# Nanobody variants against Synechococcus acylphosphatase

The surface this nanobody covers on acylphosphatase from Synechococcus sp. spans part of a helix, several strand segments and the adjoining loops. All structures and binding outcomes described here are computed predictions, not experimental measurements.

Target sequence: MSRGKHKPTITTERWRFFVEGKVQGVGFRQGCCRRAMDLGLSGWVRNLPDGRVEVQAEGTPMALSELRLWCERGPADARVSQVRPSQLPITGADWFEIRS

Starting nanobody: EVQLVESGGGVVQPGGSLRLSCAASGFTDTSKMMYWYRQAAGIERELIASIRGDGRGYYVDSVKGRFTISRDNSENTMYLQMNSLRAEDTGLYYCARREYDPSLIGTGNHTVDVYWGQGTLVTVSS

Here is the predicted structure of the unmutated complex.
Amino acid sequence: MSRGKHKPTITTERWRFFVEGKVQGVGFRQGCCRRAMDLGLSGWVRNLPDGRVEVQAEGTPMALSELRLWCERGPADARVSQVRPSQLPITGADWFEIRS
Amino acid sequence: EVQLVESGGGVVQPGGSLRLSCAASGFTDTSKMMYWYRQAAGIERELIASIRGDGRGYYVDSVKGRFTISRDNSENTMYLQMNSLRAEDTGLYYCARREYDPSLIGTGNHTVDVYWGQGTLVTVSS
């Protein structure tokens, strides 16, 4: 069905970032969610029991690159030692949220 | 036929207010996220606000506290109330909505349809 053949399409990807370091209890999830929403990304962020933060984000490659750069730094109180990215199949997620 | 139609733009003085509307038609799911973007001359479109189907809105820092996004799902219409307008708010304002093909979910990379309106012009000048 031609729904908006006059409208541009965009390439959409989904990526997972495992964030390591002093990254829990420092406002990381809140900052990540804010940045992701500013970038128009969907997905979620959560704390893992092992001390890492997991981010899954879906959207354009440019927006995903910007979110990854933000994750490398984190909020002011974070000390990020590594961000480990991997690509996932897209899910069609509509918005970005914090999961616990 | 799916459509997004913006309205409510105009010329205002700094400090003034405008209320933009985006009427959506032809979409079967009226609870999807919708977005407001703006484009100043010579600059790429920038996301400025978005709204969930449940009415929760999100804003970039440059408009936070001055703009309010809202929606009426029964009328499939989104609004942007713009207060305390500044010269840097001048630009063409677009509403947007994304549409995924459900049969492609769980597969690799896809193109996603992005529906845009034609835009409504906002000019803030003294």
């Amino acid at each position: 069905m031609s729904r908006g053949k006059h409208k541009p399409t965009i390439t959409t990807e989904r990526w997972r970032f495992f964030v390591e370091g002093k990254v829990q209890g420092v406002g990381f999830r809140q900052g990540c969610c804010r940045r992701a929403m500013d970038l128009g990304l969907s997905g979620w962020v959560r704390n893992l029991p092992d001390g890492r933060v997991e981010v899954q984000a879906e959207g354009t490659p440019m927006a995903l690159s910007e979110l990854r750069l933000w994750c490398e730094r984190g909020p002011a109180d974070a000390r990020v030692s590594q961000v480990r990215p991997s690509q996932l199949p897209i899910t069609g997620a509509d918005w970005f949220e914090i999961r616990s | 036929e799916v459509q997004l139609v913006e309205s409510g733009g105009g010329v205002v003085q700094p400090g003034g207010s405008l209320r933009l509307s985006c009427a959506a038609s032809g979409f079967t799911d009226t609870s999807k996220m919708m977005y407001w973007y703006r484009q100043a001359a010579g600059i790429e479109r920038e996301l400025i606000a978005s709204i969930r189907g449940d009415g929760r809105g999100y804003y970039v820092d440059s408009v936070k506290g001055r703009f309010t996004i809202s929606r009426d799902n029964s009328e499939n219409t989104m609004y942007l109330q713009m207060n305390s307008l500044r010269a840097e708010d001048t630009g063409l304002y677009y509403c947007a909505r994304r549409e995924y093909d459900p049969s492609l979910i769980g597969t690799g990379n896809h193109t996603v349809d992005v529906y845009w309106g034609q835009g409504t012009l906002v000019t803030v000048s003294s």

Numbering runs sequentially along each chain rather than by an antibody scheme. Each candidate is made from, and compared with, the working design, meaning the best so far.

## 1. V to D at position 114

Binder V114 lies in CDR3, with unknown contacts because the starting design cannot be reliably placed on the target. The bottom line is poorer predicted binding, so valine stays. The candidate's placement is also uncertain, though a charge may be unwelcome here.

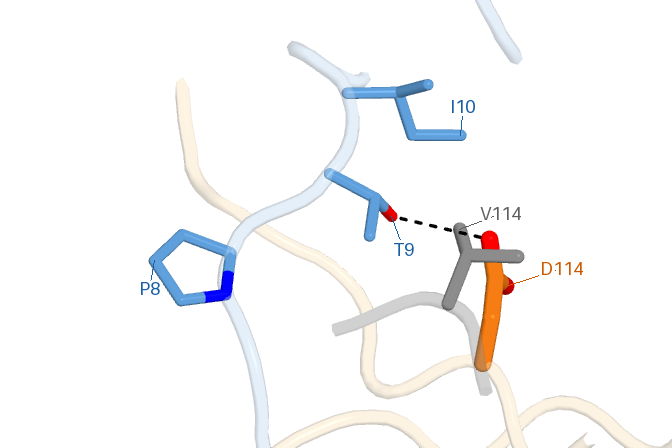
V to D at position 114, with the old side chain gray, the new one orange and target P8, T9 and I10 blue. Throughout, dashed lines are the polar contacts of just the one model drawn; only those that persist from model to model count as bonds in the text.

## 2. R to Y at position 98

Binder R98, also in CDR3, has no established partners yet. With tyrosine, predicted affinity is lower than the working design's, and arginine remains. No dependable binding geometry emerges to explain why.

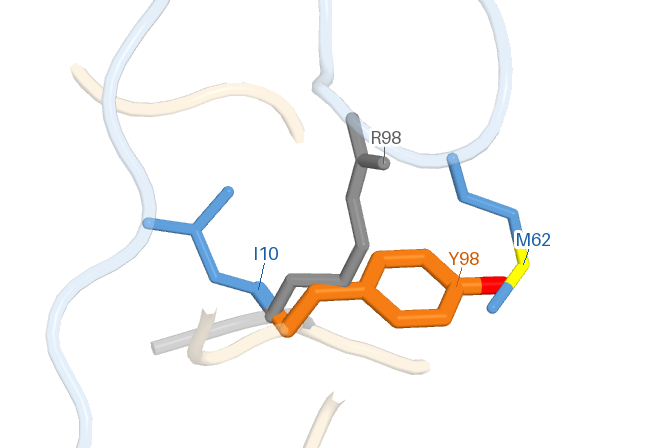
R to Y at position 98, with the old binder laid onto the new pose, near target I10 and M62.

## 3. R to T at position 56

Binder R56 sits in CDR2, its contacts likewise unknown. In the threonine candidate, modelled binding is weaker than in the working design. The complex remains too uncertain to suggest a cause, and R56 stays.

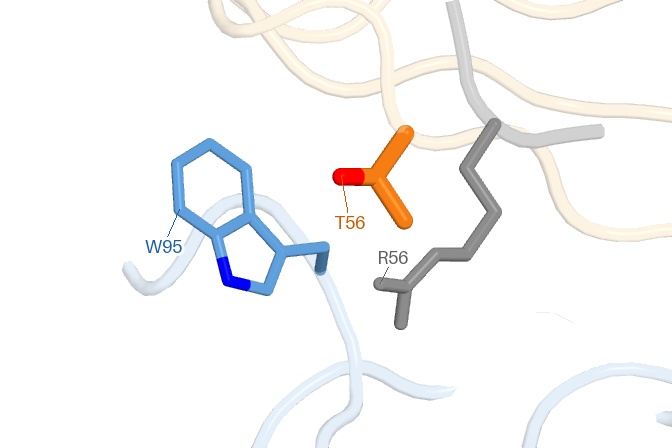
R to T at position 56, shown with target W95.

## 4. M to Y at position 33

Binder M33 belongs to CDR1 and has no reliably assigned contacts. The verdict on tyrosine is poorer predicted binding, so it is dropped. Placement is still unresolved, but the ring may be too bulky.

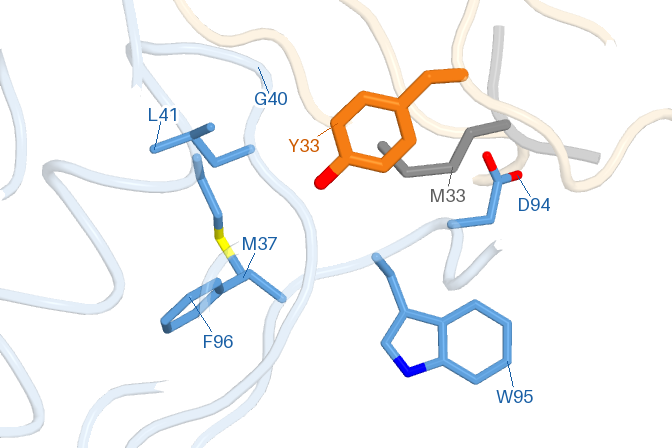
M to Y at position 33, among target M37, G40, L41, D94, W95 and F96.

## 5. M to A at position 33

The same methionine, its partners unknown, now gives way to alanine. Computed affinity is higher, and this candidate becomes the working design. The binder now adopts a credible pose, with A33 resting against target D94 and hydrogen bonding to it through the backbone. Given the tyrosine result, a small side chain probably lets CDR1 approach more closely.

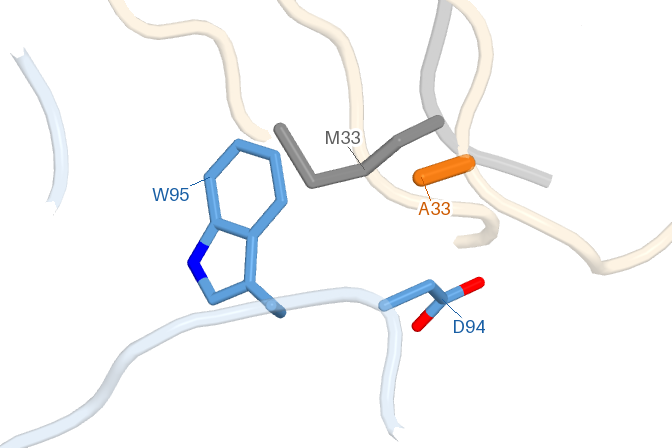
M to A at position 33, beside target D94 and W95.

## 6. R to Y at position 52

Binder R52 in CDR2 lies against target W95 and forms a salt bridge with target E97. With tyrosine, the association is predicted to be much weaker, so arginine stays. The pose becomes unreliable, plausibly because a neutral ring cannot replace the charge pairing.

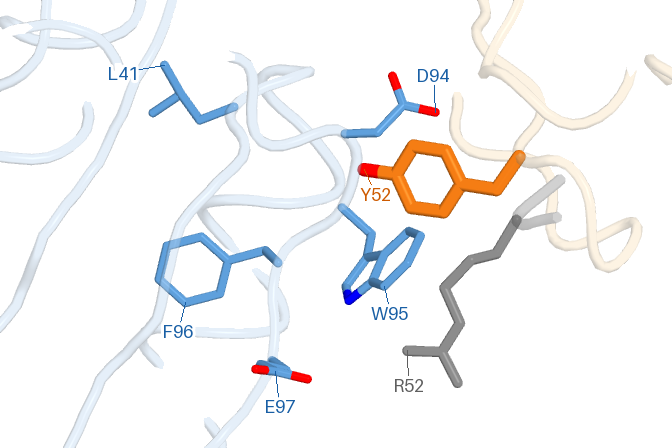
R to Y at position 52, with target L41 and D94 through E97.

## 7. N to V at position 109

Binder N109 in CDR3 leans on target E13. On balance, valine leaves predicted binding about the same and is not adopted. It only grazes target T12 and I90. Binder H110 gains a hydrogen bond to the T12 backbone but loses its packing against I90, changes that may cancel.

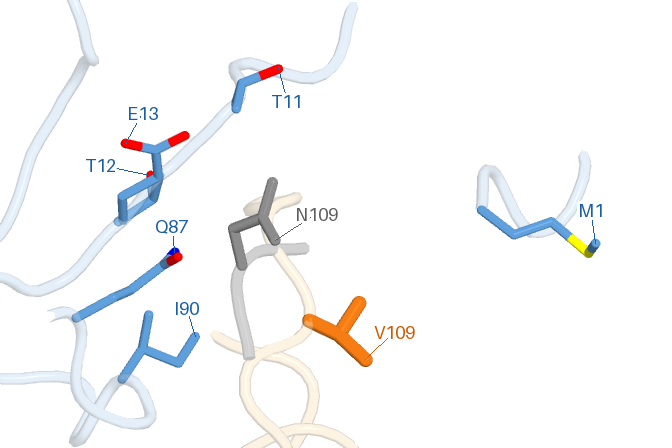
N to V at position 109, near target T11, T12, E13, Q87 and I90.

## 8. T to E at position 111

Binder T111 in CDR3 sits against target T9. Expected affinity with glutamate is similar, and the working design is unchanged. E111 keeps the contact and adds a hydrogen bond to T9, which perhaps only repays the cost of drawing a charged group away from water.

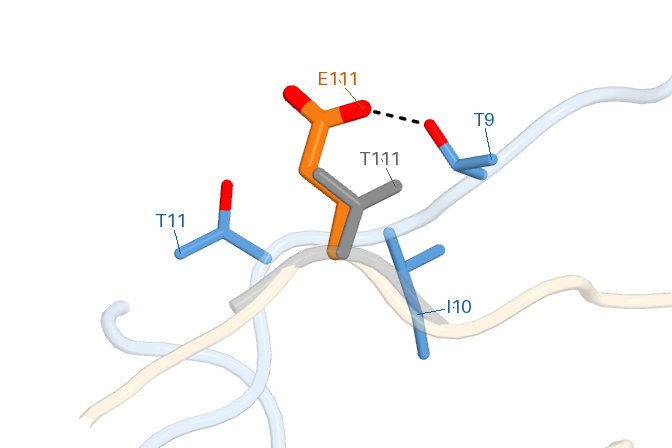
T to E at position 111, alongside target T9, I10 and T11.

## 9. Y to K at position 58

Binder Y58 in CDR2 nestles against target M37, D38 and W95, hydrogen bonding to D38 and the backbone of target R34. In the lysine candidate, modelled binding is far weaker, and tyrosine is retained. No trustworthy pose remains, suggesting that a flexible, charged chain cannot stand in for the ring and its hydroxyl.

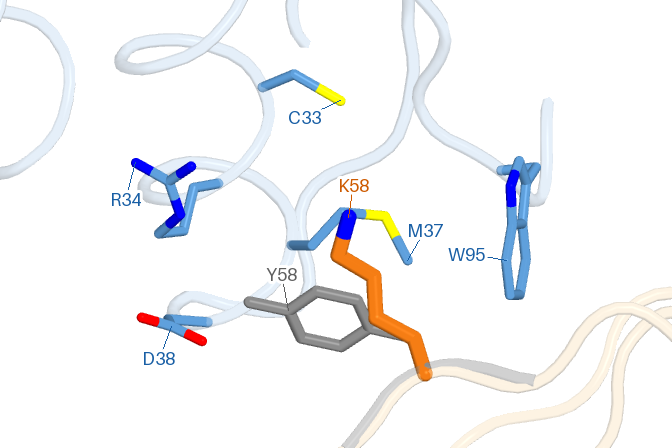
Y to K at position 58, laid onto the earlier design's pose, with target C33, R34, M37, D38 and W95.

## 10. D to S at position 113

Binder D113 in CDR3 touches target K7 and forms a salt bridge with it. The net result of serine is essentially unaffected predicted binding, so aspartate stays. S113 scarcely reaches K7. The lost bridge apparently contributes little, as is common for charge pairs exposed to water.

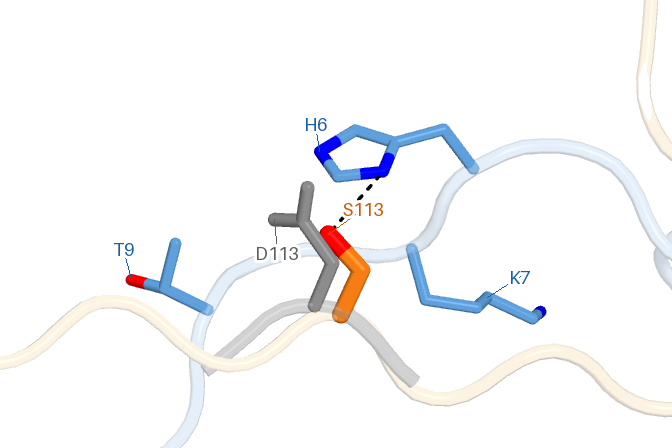
D to S at position 113, near target H6, K7 and T9.

## 11. R to Q at position 52

Glutamine replaces binder R52, the partner of target W95 and E97. Predicted affinity is far lower, and the replacement is set aside. The binder can no longer be placed with confidence. Since neither an aromatic nor a neutral polar residue substitutes, arginine's charge and reach probably matter.

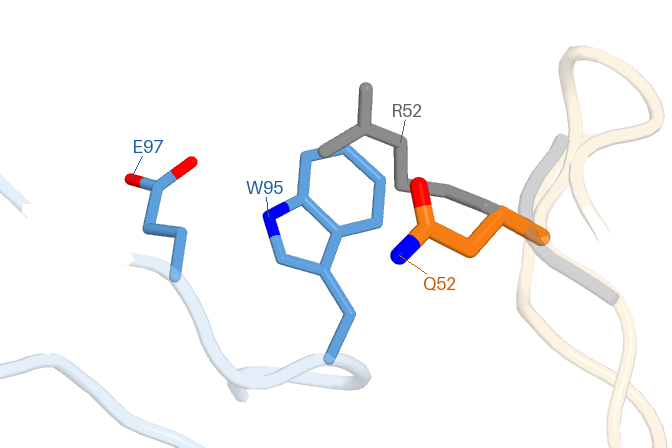
R to Q at position 52, with target W95 and E97.

## 12. Y to Q at position 100

Binder Y100 in CDR3 rests on target I90 and G92. With glutamine, the computed interaction is weaker than in the working design, which keeps tyrosine. The new contacts are uncertain, but a polar amide is likely a poor partner for nonpolar I90.

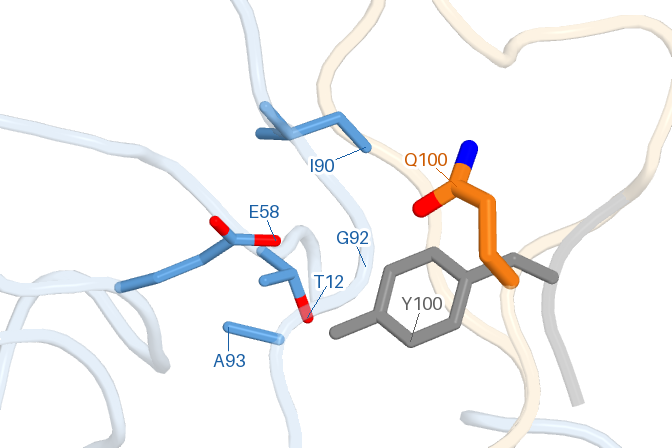
Y to Q at position 100, among target T12, E58, I90, G92 and A93.

## 13. H to A at position 110

Binder H110 in CDR3 shares a backbone-to-backbone hydrogen bond with target T12 and contacts target I90. The upshot of alanine is improved predicted binding, and it joins the working design. A110 preserves both interactions, so the contacts do not explain the gain, although they suggest the imidazole ring is dispensable.

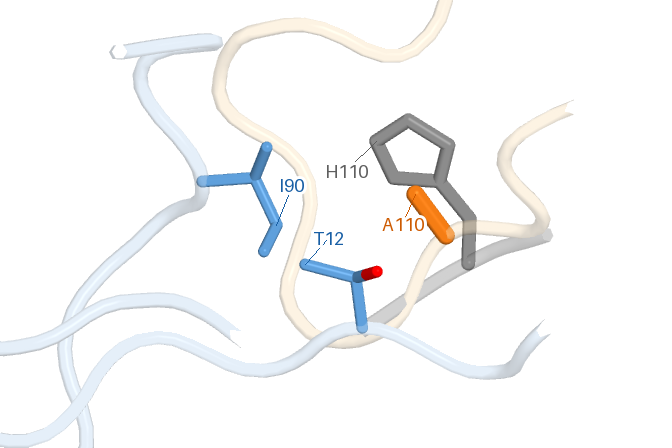
H to A at position 110, beside target T12 and I90.

## 14. Y to V at position 58

Valine replaces binder Y58, which spans target R34, M37, D38 and W95. Modelled affinity falls far below the working design's, so tyrosine stays. The pose is no longer dependable. Valine is hydrophobic, but it lacks the hydroxyl and is probably too short to fill this site.

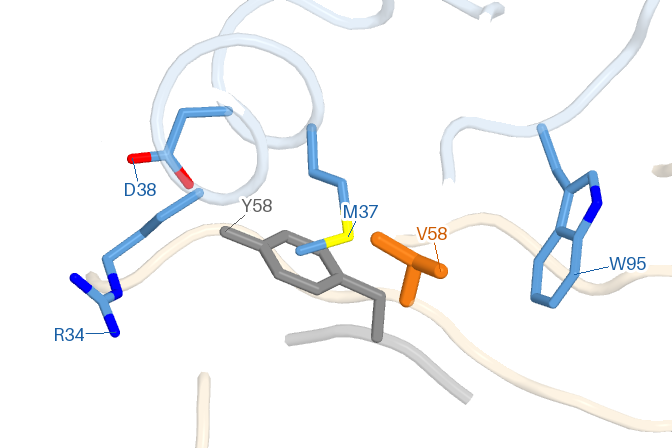
Y to V at position 58, with target R34, M37, D38 and W95.

## 15. N to T at position 109

In the current working design, binder N109 only brushes target T12, E13 and Q87. The threonine candidate is predicted to bind more strongly and is carried forward. T109 adds light contacts with target T11 and I90, while binder Y100 gains packing against T12. Since similarly branched valine made little difference, the hydroxyl may help, though that comparison predates A110.

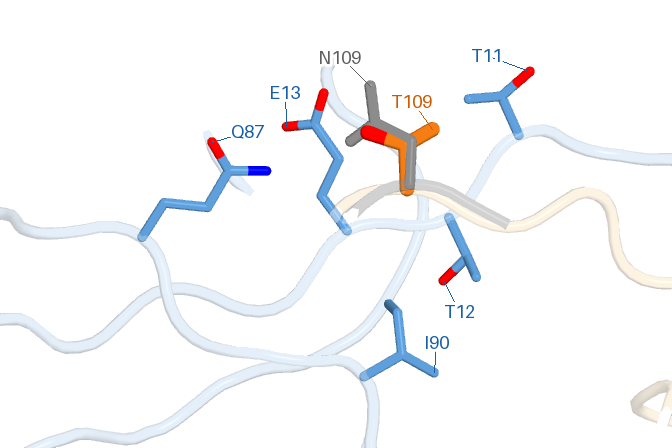
N to T at position 109, near target T11, T12, E13, Q87 and I90.

## 16. Y to K at position 58

In the updated working design, binder Y58 still contacts target M37, D38 and W95 and hydrogen bonds to R34 and D38. The bottom line on lysine is much poorer predicted binding, and it is rejected. K58 reaches M37 and W95 and bonds to the backbone of target F96, but the hydrogen bonds to the helix disappear, as does binder S50's packing against W95. The new bond apparently cannot compensate.

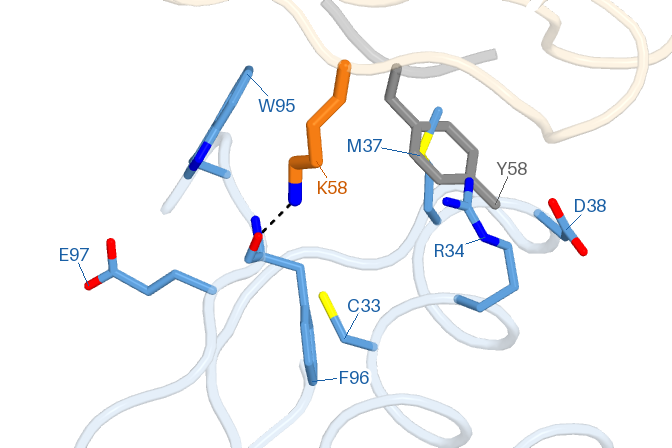
Y to K at position 58, among target R34, M37, D38, W95, F96 and E97.

## 17. Y to L at position 100

Binder Y100 now lies against target T12, I90 and G92 and hydrogen bonds to target E58. With leucine, predicted affinity is higher, and the replacement is kept. L100 retains only the I90 contact, so the contacts alone do not explain the gain. Taken with the glutamine result, it suggests that a compact nonpolar side chain suits this spot.

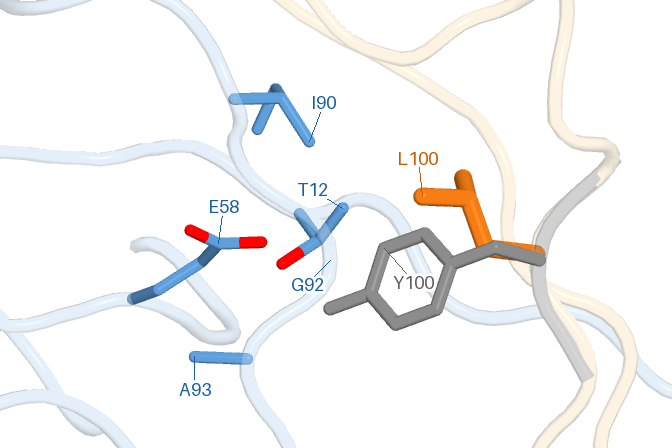
Y to L at position 100, with target T12, E58, I90, G92 and A93.

## The resulting design and the target's preferences

The best design of the series is candidate 17, carrying A33, L100, T109 and A110. It is predicted to bind far better than the start, with a confidently modelled interface.

Final nanobody: EVQLVESGGGVVQPGGSLRLSCAASGFTDTSKAMYWYRQAAGIERELIASIRGDGRGYYVDSVKGRFTISRDNSENTMYLQMNSLRAEDTGLYYCARRELDPSLIGTGTATVDVYWGQGTLVTVSS

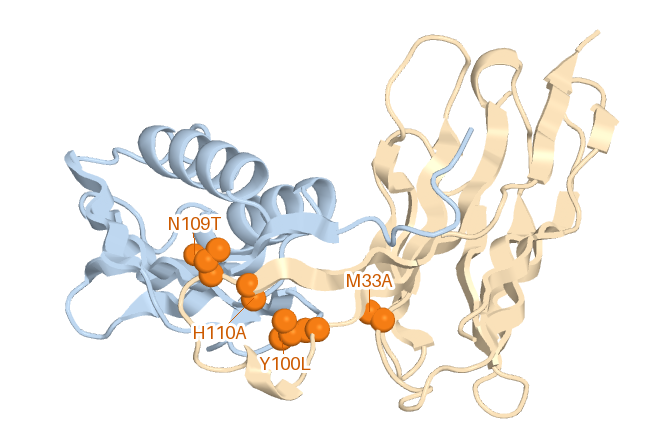
The whole final complex, with the target pale blue, the binder pale orange and side chains that differ from the start as orange spheres.

In this model, CDR3 attaches largely through backbone pairing: binder G106 and T107 with target I90, and binder A110, V112 and V114 with target T12, I10 and P8, respectively. Binder V114 also rests against target I10, and binder R98 hydrogen bonds to the backbone of target G40, which may explain why their replacements fare worse. The preference for binder R56 over threonine remains unexplained. In the framework, binder D61 forms a salt bridge with target R34, while binder K64 brings a like charge near it; neither position is tested.

Above all, the predictions favor keeping the CDR2 residues around target W95: tyrosine at binder position 58 for packing and hydrogen bonds to the helix, and arginine at 52 for pairing with target E97. They also favor small side chains at binder positions 33 and 110, threonine at 109, arginine at 98, and nonpolar residues at 100 and 114 facing the target's isoleucines. Positions 111 and 113 appear tolerant. They argue against bulk at 33, a polar amide at 100, an acid at 114 and, most strongly, losing the charge at 52 or the phenol ring at 58.